Interviewer: An isoleucine on a helix near the end of our target, a cupin from Niabella, meets both the sheet and the helix of a 68-residue minibinder. Here are the chains, the target's possibly just one domain.

Target: MFYFKEEEHIPNSRLPVLIYRGVFHMDDDCCEKWLIEKFITNKWIYNQDHTVFEYDHYYTNTHLVLGVCLGEGQLQIGGKLGITAHVEKGDVIVIPAGVALRLASTGNDFKLVAAYSFEGVPELRKGSAGDRPAADTTIASTQLPLLDPILGPEEGLLHIWNGVPYK

Starting binder: ASVELEQDEDGNFTLYIYIRYRDDDDDRRPLTIEFDLGAPDDDESEEERRRRFEEFAREIARRFRDFD

The two are predicted to dock like this:
Amino acid sequence: MFYFKEEEHIPNSRLPVLIYRGVFHMDDDCCEKWLIEKFITNKWIYNQDHTVFEYDHYYTNTHLVLGVCLGEGQLQIGGKLGITAHVEKGDVIVIPAGVALRLASTGNDFKLVAAYSFEGVPELRKGSAGDRPAADTTIASTQLPLLDPILGPEEGLLHIWNGVPYK
Amino acid sequence: ASVELEQDEDGNFTLYIYIRYRDDDDDRRPLTIEFDLGAPDDDESEEERRRRFEEFAREIARRFRDFD
Repeated sequence: MFYFKEEEHIPNSRLPVLIYRGVFHMDDDCCEKWLIEKFITNKWIYNQDHTVFEYDHYYTNTHLVLGVCLGEGQLQIGGKLGITAHVEKGDVIVIPAGVALRLASTGNDFKLVAAYSFEGVPELRKGSAGDRPAADTTIASTQLPLLDPILGPEEGLLHIWNGVPYK
Repeated sequence: ASVELEQDEDGNFTLYIYIRYRDDDDDRRPLTIEFDLGAPDDDESEEERRRRFEEFAREIARRFRDFD
């Protein structure tokens, strides 16, 4: 089963991208701190300098979680042949290692909180020739998150990602 | 948990998981988890693919039963 089929220069993943809707309902000035605290409590590594670029990019050695604390936008996920996902305040998006991501469009006030499942330096790739197959090997070695970024020890996303069969 | 499998006109499937979870204030709140299911396999019929995804949806519902 392929959730996002690979492209020539983008590996993507057999793990699905998960979108959590309605995660929180607080005022705009409160949700950033709430999201940061939630991700840290659930053992995700917060990075205040994270940028979602406007070109396709993926990480090889980490999964990524994004929380939308303000506004709305469109994410292109899985490369050219992937999907365009609408995301808005209250949404949390979990993107597996290898899955391409880019910011396609935003409203005026779009703001994200980002965290990684890996404590080391995230390894970013843009789909250049020569990135593969080394990138694919690293992606295959990337461990599942310890905890769901929102549901924590109640397993949550692990019920989905552990259940994903190989083709 | 309530689980819904939806298919669009192009034959692509999306799974929706409707749960309730306890937030920091111990209030039970609705939460939806959604994701697109994989592209068709070359050697799998439409009916085989639907049956496989229906079975997967039932398994997911079983795993999420604690979020009733």

How do they fit together?

Designer: That isoleucine is the target's I160, touched by binder I17, F35, I60 and F64. Nearby, the binder's third strand pairs with the target strand around R21. Every structure and outcome we discuss is a model's prediction, with no experiment behind it.

Interviewer: We begin with binder edits D36V and R52V. D36, on the third strand, grazes target Y3, P16 and I83, and helix residue R52 grazes target M1. Do we lose affinity?

Designer: No, predicted affinity is kept, and the starting design remains the current lead. V36 rests on target I83 and V52 on target K167, but these contacts apparently add little.

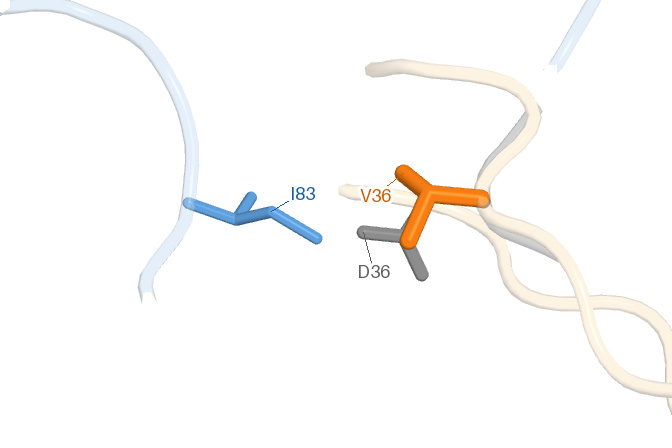
Binder edit D36V beside target I83, with the old side chain gray, the new one orange and target residues blue. These views use one predicted model apiece and draw its polar contacts as dashes; the text goes by what most predictions agree on, which may be fewer bonds.

Interviewer: Next come I19L and I33W. The binder's I19, on its second strand, touches target L151, and I33, on the third, touches target Y20. Does this strengthen or weaken the complex?

Designer: It weakens the modelled complex greatly, leaving no reliable placement for the binder. Tryptophan may be too bulky beside target Y20, though the leucine could share the blame.

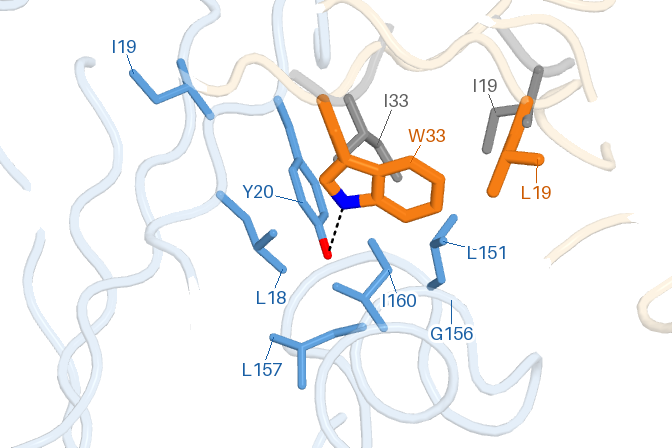
Binder edits I33W and I19L, with target Y20, L151 and I160.

Interviewer: Now I33K and I60M. Binder I33 lies against target Y20, and I60, in the helix, against target I160. Does the pair help, hurt, or stay neutral?

Designer: It hurts badly in the prediction, and no convincing arrangement emerges. Putting a charged lysine into a hydrophobic contact is plausibly costly, but this step alone cannot separate the edits.

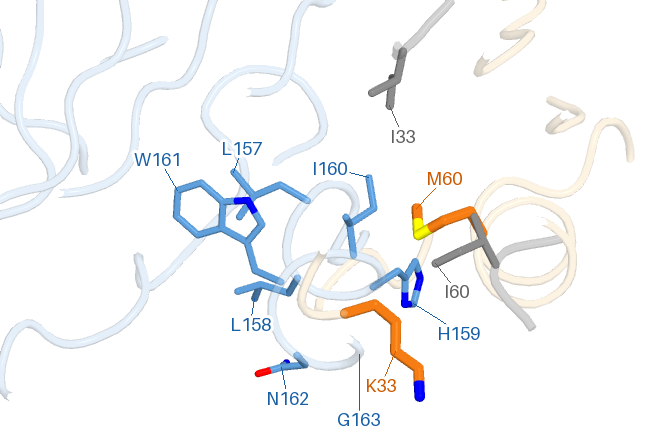
Binder edits I33K and I60M, laid onto the earlier design's pose, near target H159 and I160.

Interviewer: Take F35V with I60M. Binder F35, on the third strand, touches target P16, L18 and I160, the last shared with binder I60. How would you describe the impact on binding?

Designer: Positive, by prediction, and both edits enter the current lead. V35 keeps the same partners, M60 also reaches target H159, and binder D36 gains a backbone hydrogen bond with target V17. Valine suits strands and methionine is flexible, so together they may let the sheet settle. This also casts suspicion on I33K in the previous step.

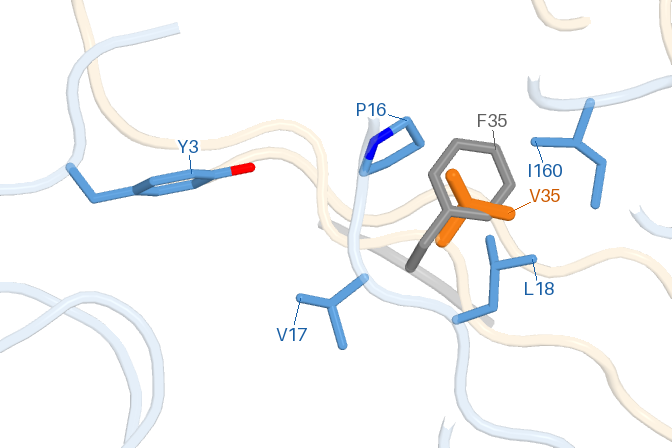
Binder edit F35V, with target P16, L18 and I160.

Interviewer: Binder I17, on the second strand, touches target I160. R29, on the third, hydrogen-bonds to the backbone of target G22 and V23 and leans on F24. If we make I17E and R29Q, does affinity drop?

Designer: Yes, predicted affinity falls sharply, and the binder's position becomes uncertain. A carboxylate beside the nonpolar target I160 is a likely liability, though losing the arginine's bonds may also matter.

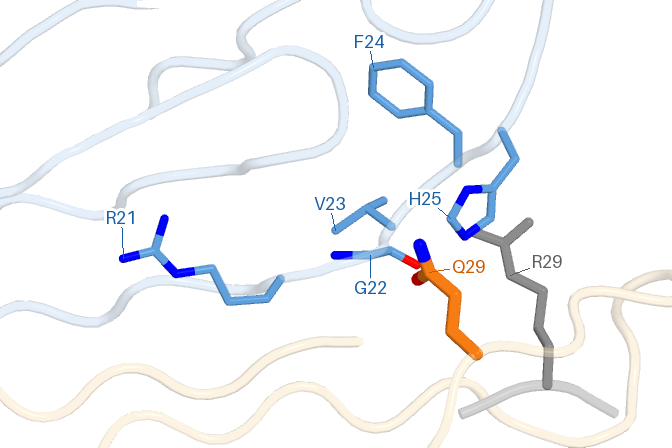
Binder edit R29Q, laid onto the earlier design's pose, beside target G22, V23 and F24.

Interviewer: Consider D36F, R63K and F67Y. Binder D36 pairs with target V17 and touches I83. Helix residue R63 hydrogen-bonds with target H159, and tail residue F67 meets target L151 and E154. Is the complex stronger or weaker?

Designer: Stronger, as computed, so this becomes the current lead. F36 keeps the backbone pairing and covers target V17, I19 and I83, a greasy patch that should favor a ring over a charge. Y67 adds a hydrogen bond to target E154's backbone, while K63 still touches target H159 without bonding to it. No edit can take sole credit.

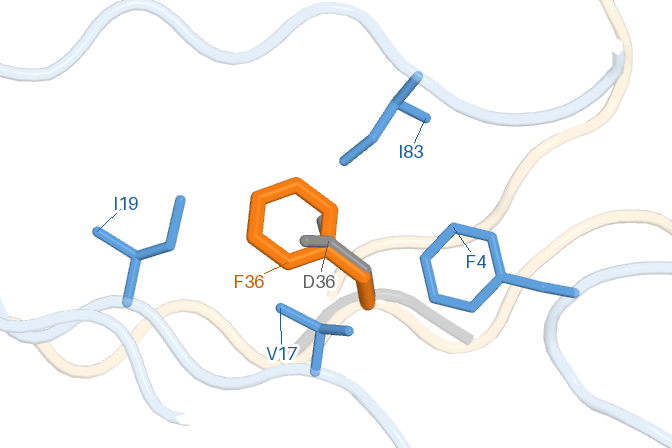
Binder edit D36F, with target V17, I19 and I83.

Interviewer: On the third strand, binder T32 pairs with target R21, F36 covers that patch, and L37 touches target Y3. How do you rate T32I, F36D and L37F together?

Designer: They are predicted to hurt severely. I32 adds packing against target R21 and F37 meets target P16, but D36 loses the packing on target V17 and I19. That fits a preference for a nonpolar residue at 36, without isolating it.

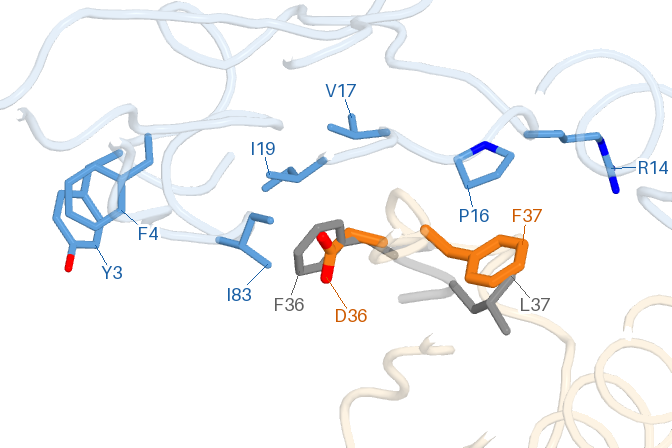
Binder edits F36D and L37F, with target Y3, P16, V17, I19 and I83.

Interviewer: Binder I17 touches target I160. Y21, also on the second strand, lies against target I150 and L151 and hydrogen-bonds to target K38 and the I150 backbone. What impact do I17F and Y21R have?

Designer: Negative, the model suggests. F17 still reaches target I160, but R21 on the binder finds no lasting partner, and binder I19 and Y67 lose target L151. Arginine probably replaces the ring poorly here, especially near the target's positive K38.

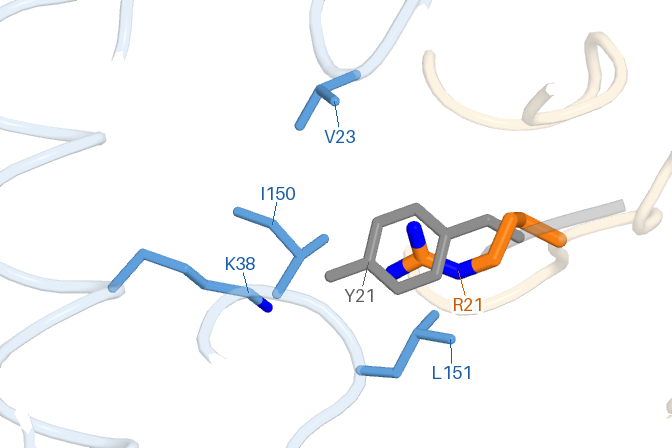
Binder edit Y21R, with target V23, K38, I150 and L151.

Interviewer: Binder V35 sits against target P16, L18 and I160, and helix residue F64 against target G156, H159 and I160. With V35Y and F64K, do we lose affinity?

Designer: Yes, heavily in the prediction, with no dependable binding geometry. Both edits bring polar groups toward target I160. Phenylalanine fits at 35 in the starting design, so I suspect the hydroxyl or the lysine more than ring size.

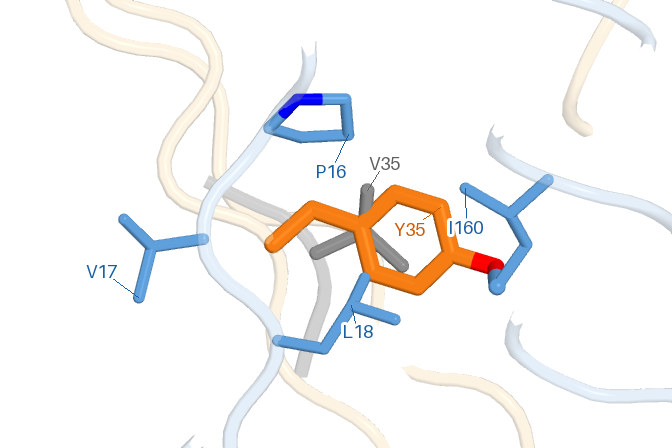
Binder edit V35Y, with target P16, L18 and I160.

Interviewer: Next are R29E, I33W and E34T. Binder R29 now only brushes target G22 through H25, I33 touches target Y20, and E34 pairs with target I19 and forms a salt bridge with R21. Do they strengthen or weaken the complex?

Designer: They weaken it drastically in the model, which cannot place the binder with confidence. I33W is again a suspect, but threonine also gives up the means to form that salt bridge.

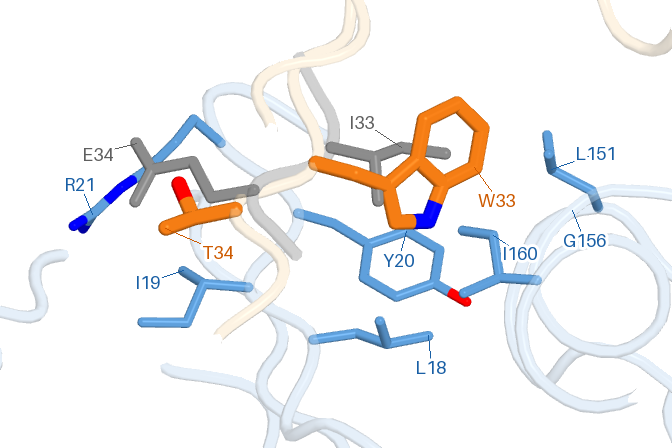
Binder edits I33W and E34T, with target I19, Y20 and R21.

Interviewer: Rate E34D with F53Y. Binder E34 both bridges to and rests on target R21, and F53, in the helix, touches target Y3.

Designer: Neutral, as predicted, so neither is carried forward. D34 keeps the backbone pairing and salt bridge but loses the packing, and Y53 has no persistent target contact. A shorter acid seems adequate for target R21.

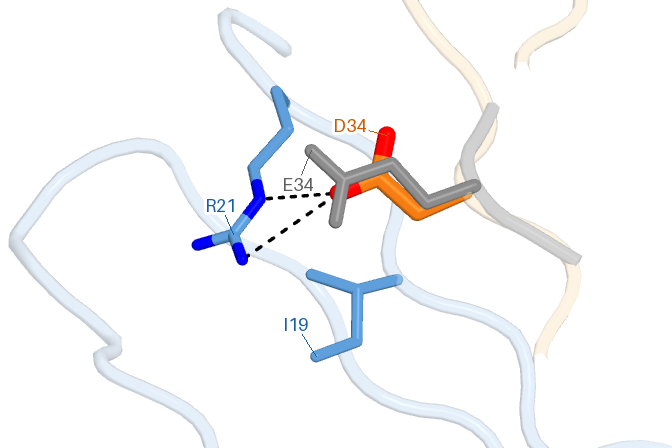
Binder edit E34D, with target I19 and R21.

Interviewer: What is the impact of A39L with F53Y? Binder loop residue A39 skims target Y3 and K5, and F53 touches target Y3.

Designer: Negligible in the prediction, and the current lead stands. L39 only skims target L81, while Y53 this time meets target P165. Its inconsistent contacts suggest a forgiving edge of the interface.

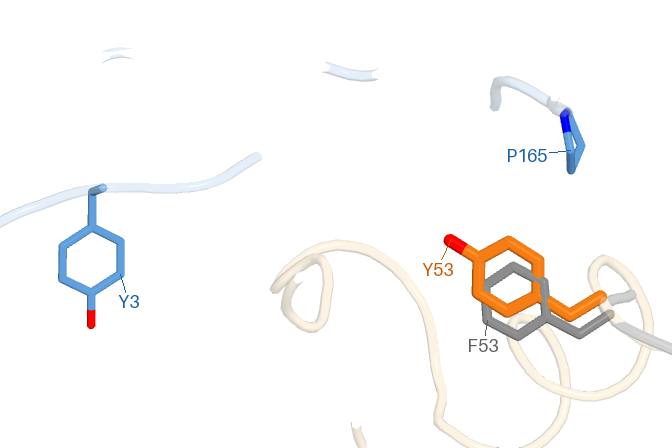
Binder edit F53Y, with target Y3 and P165.

Interviewer: Binder T32 pairs with target R21, L37 touches target Y3, and loop residue P40 has no regular partner. If we make T32Y, L37W and P40Q, do we lose affinity?

Designer: Yes, computed affinity falls. Y32 lies on target R21, W37 meets target P16, and Q40 remains unengaged. Binder F36 loses its packing on target V17, so the larger side chains may disturb the strand, though the contacts don't settle it.

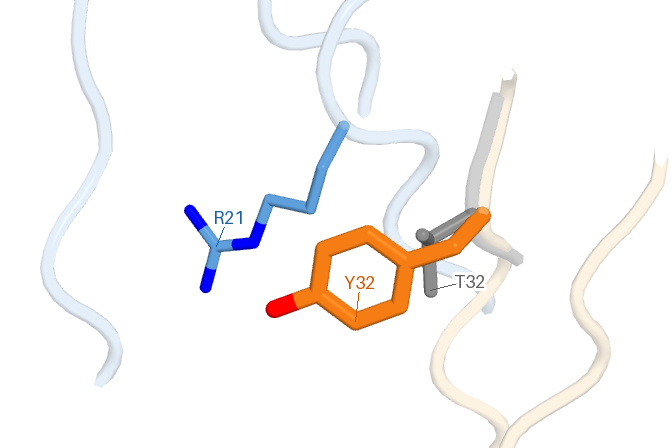
Binder edit T32Y beside target R21.

Interviewer: Now I33G and E34D, where binder I33 touches target Y20 and E34 bridges to target R21. Do they strengthen or weaken the complex?

Designer: They greatly weaken the predicted complex, and no trustworthy pose remains. Since E34D is tolerated alongside F53Y, glycine is the likelier cause: it removes a hydrophobic side chain and tends to loosen strands.

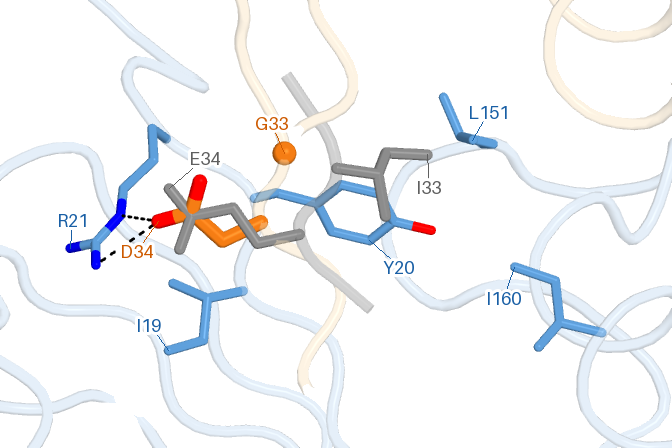
Binder edits E34D and I33G, with target I19, Y20 and R21.

Interviewer: Binder Y21 engages target K38, I150 and L151, while D41 in the loop and A61 in the helix have no steady partners. Do Y21W, D41E and A61E help, hurt, or neither?

Designer: Neither, by prediction, so we keep the current lead. W21 lacks the tyrosine's hydrogen bonds but rests on target V23, K38, I150 and L151. The new glutamates stay unengaged. Set beside Y21R, this suggests an aromatic surface matters more than the hydroxyl.

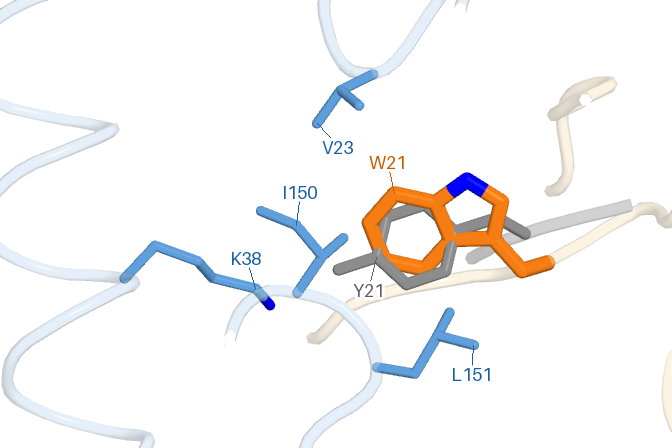
Binder edit Y21W, with target V23, K38, I150 and L151.

Interviewer: Binder G38, in the loop, grazes target Y3, and helix residue F56 touches target I160, G163, V164 and P165. How would you describe the impact of G38Q and F56Y?

Designer: Positive, the model indicates, and both join the current lead. Q38 hydrogen-bonds to target N12 and, through its backbone, to target Y166. Y56 keeps most of the ring's contacts and bonds to target I160's backbone, while binder P40 picks up target Y166. Together they may secure the target's tail, though their shares are unknown.

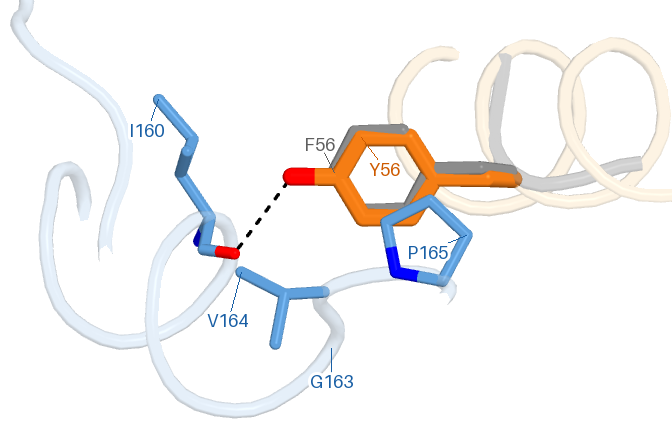
Binder edit F56Y, with target I160, G163, V164 and P165.

Interviewer: Binder I33 touches target Y20, and L37 now touches target P16 and Y166. With I33T and L37I, do we lose affinity?

Designer: Yes, predicted affinity falls steeply. Both new residues keep those partners, though binder V35 loses target L18. The contacts scarcely explain so large a drop; threonine may be too small and polar for its surroundings.

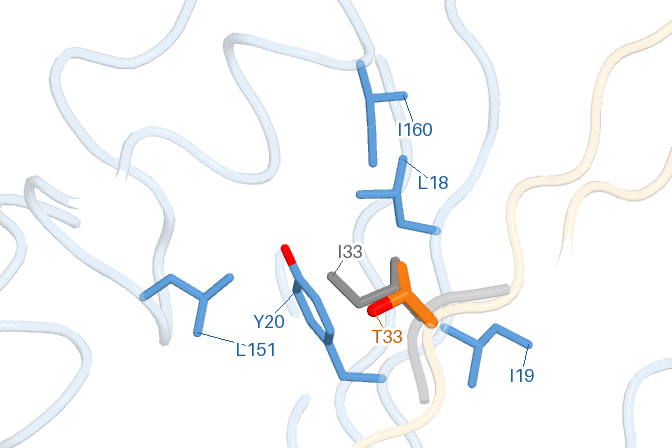
Binder edit I33T, with target L18, Y20, L151 and I160.

Interviewer: Which design comes out best overall?

Designer: The one carrying F35V, D36F, G38Q, F56Y, I60M, R63K and F67Y. It is predicted to bind far better than the start, with a confidently modelled interface.

Final binder: ASVELEQDEDGNFTLYIYIRYRDDDDDRRPLTIEVFLQAPDDDESEEERRRRFEEYAREMARKFRDYD

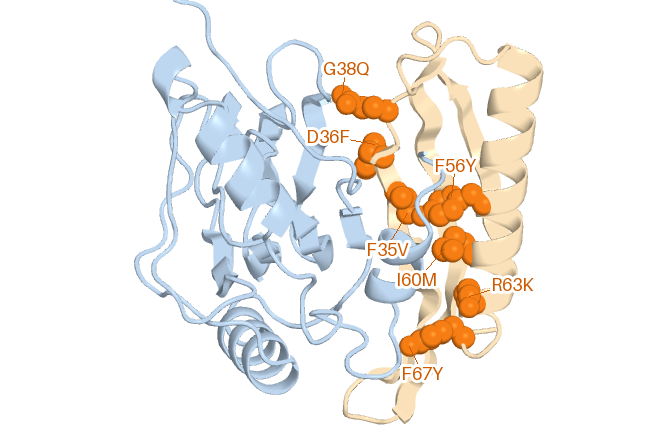
The whole final complex, with the target pale blue, the binder pale orange and side chains that differ from the start as orange spheres.

Interviewer: What does this target want from a binder?

Designer: The predictions favor a strand, binder positions 32 to 36, paired with target V17, I19 and R21. Along it they favor isoleucine at 33 against target Y20, an acid at 34 for target R21, valine at 35, and phenylalanine at 36 over target V17, I19 and I83. Around target I160 they favor nonpolar I17, M60 and F64 on the binder, with an aromatic at 21 against target I150 and L151. At the rim, binder Q38, Y56 and Y67 supply hydrogen bonds.

They disfavor charges at binder 17, 21, 36 or 64, and replacing L37. Above all, avoid disturbing I33: every design that changes it is predicted to be far worse, although each carries other edits too.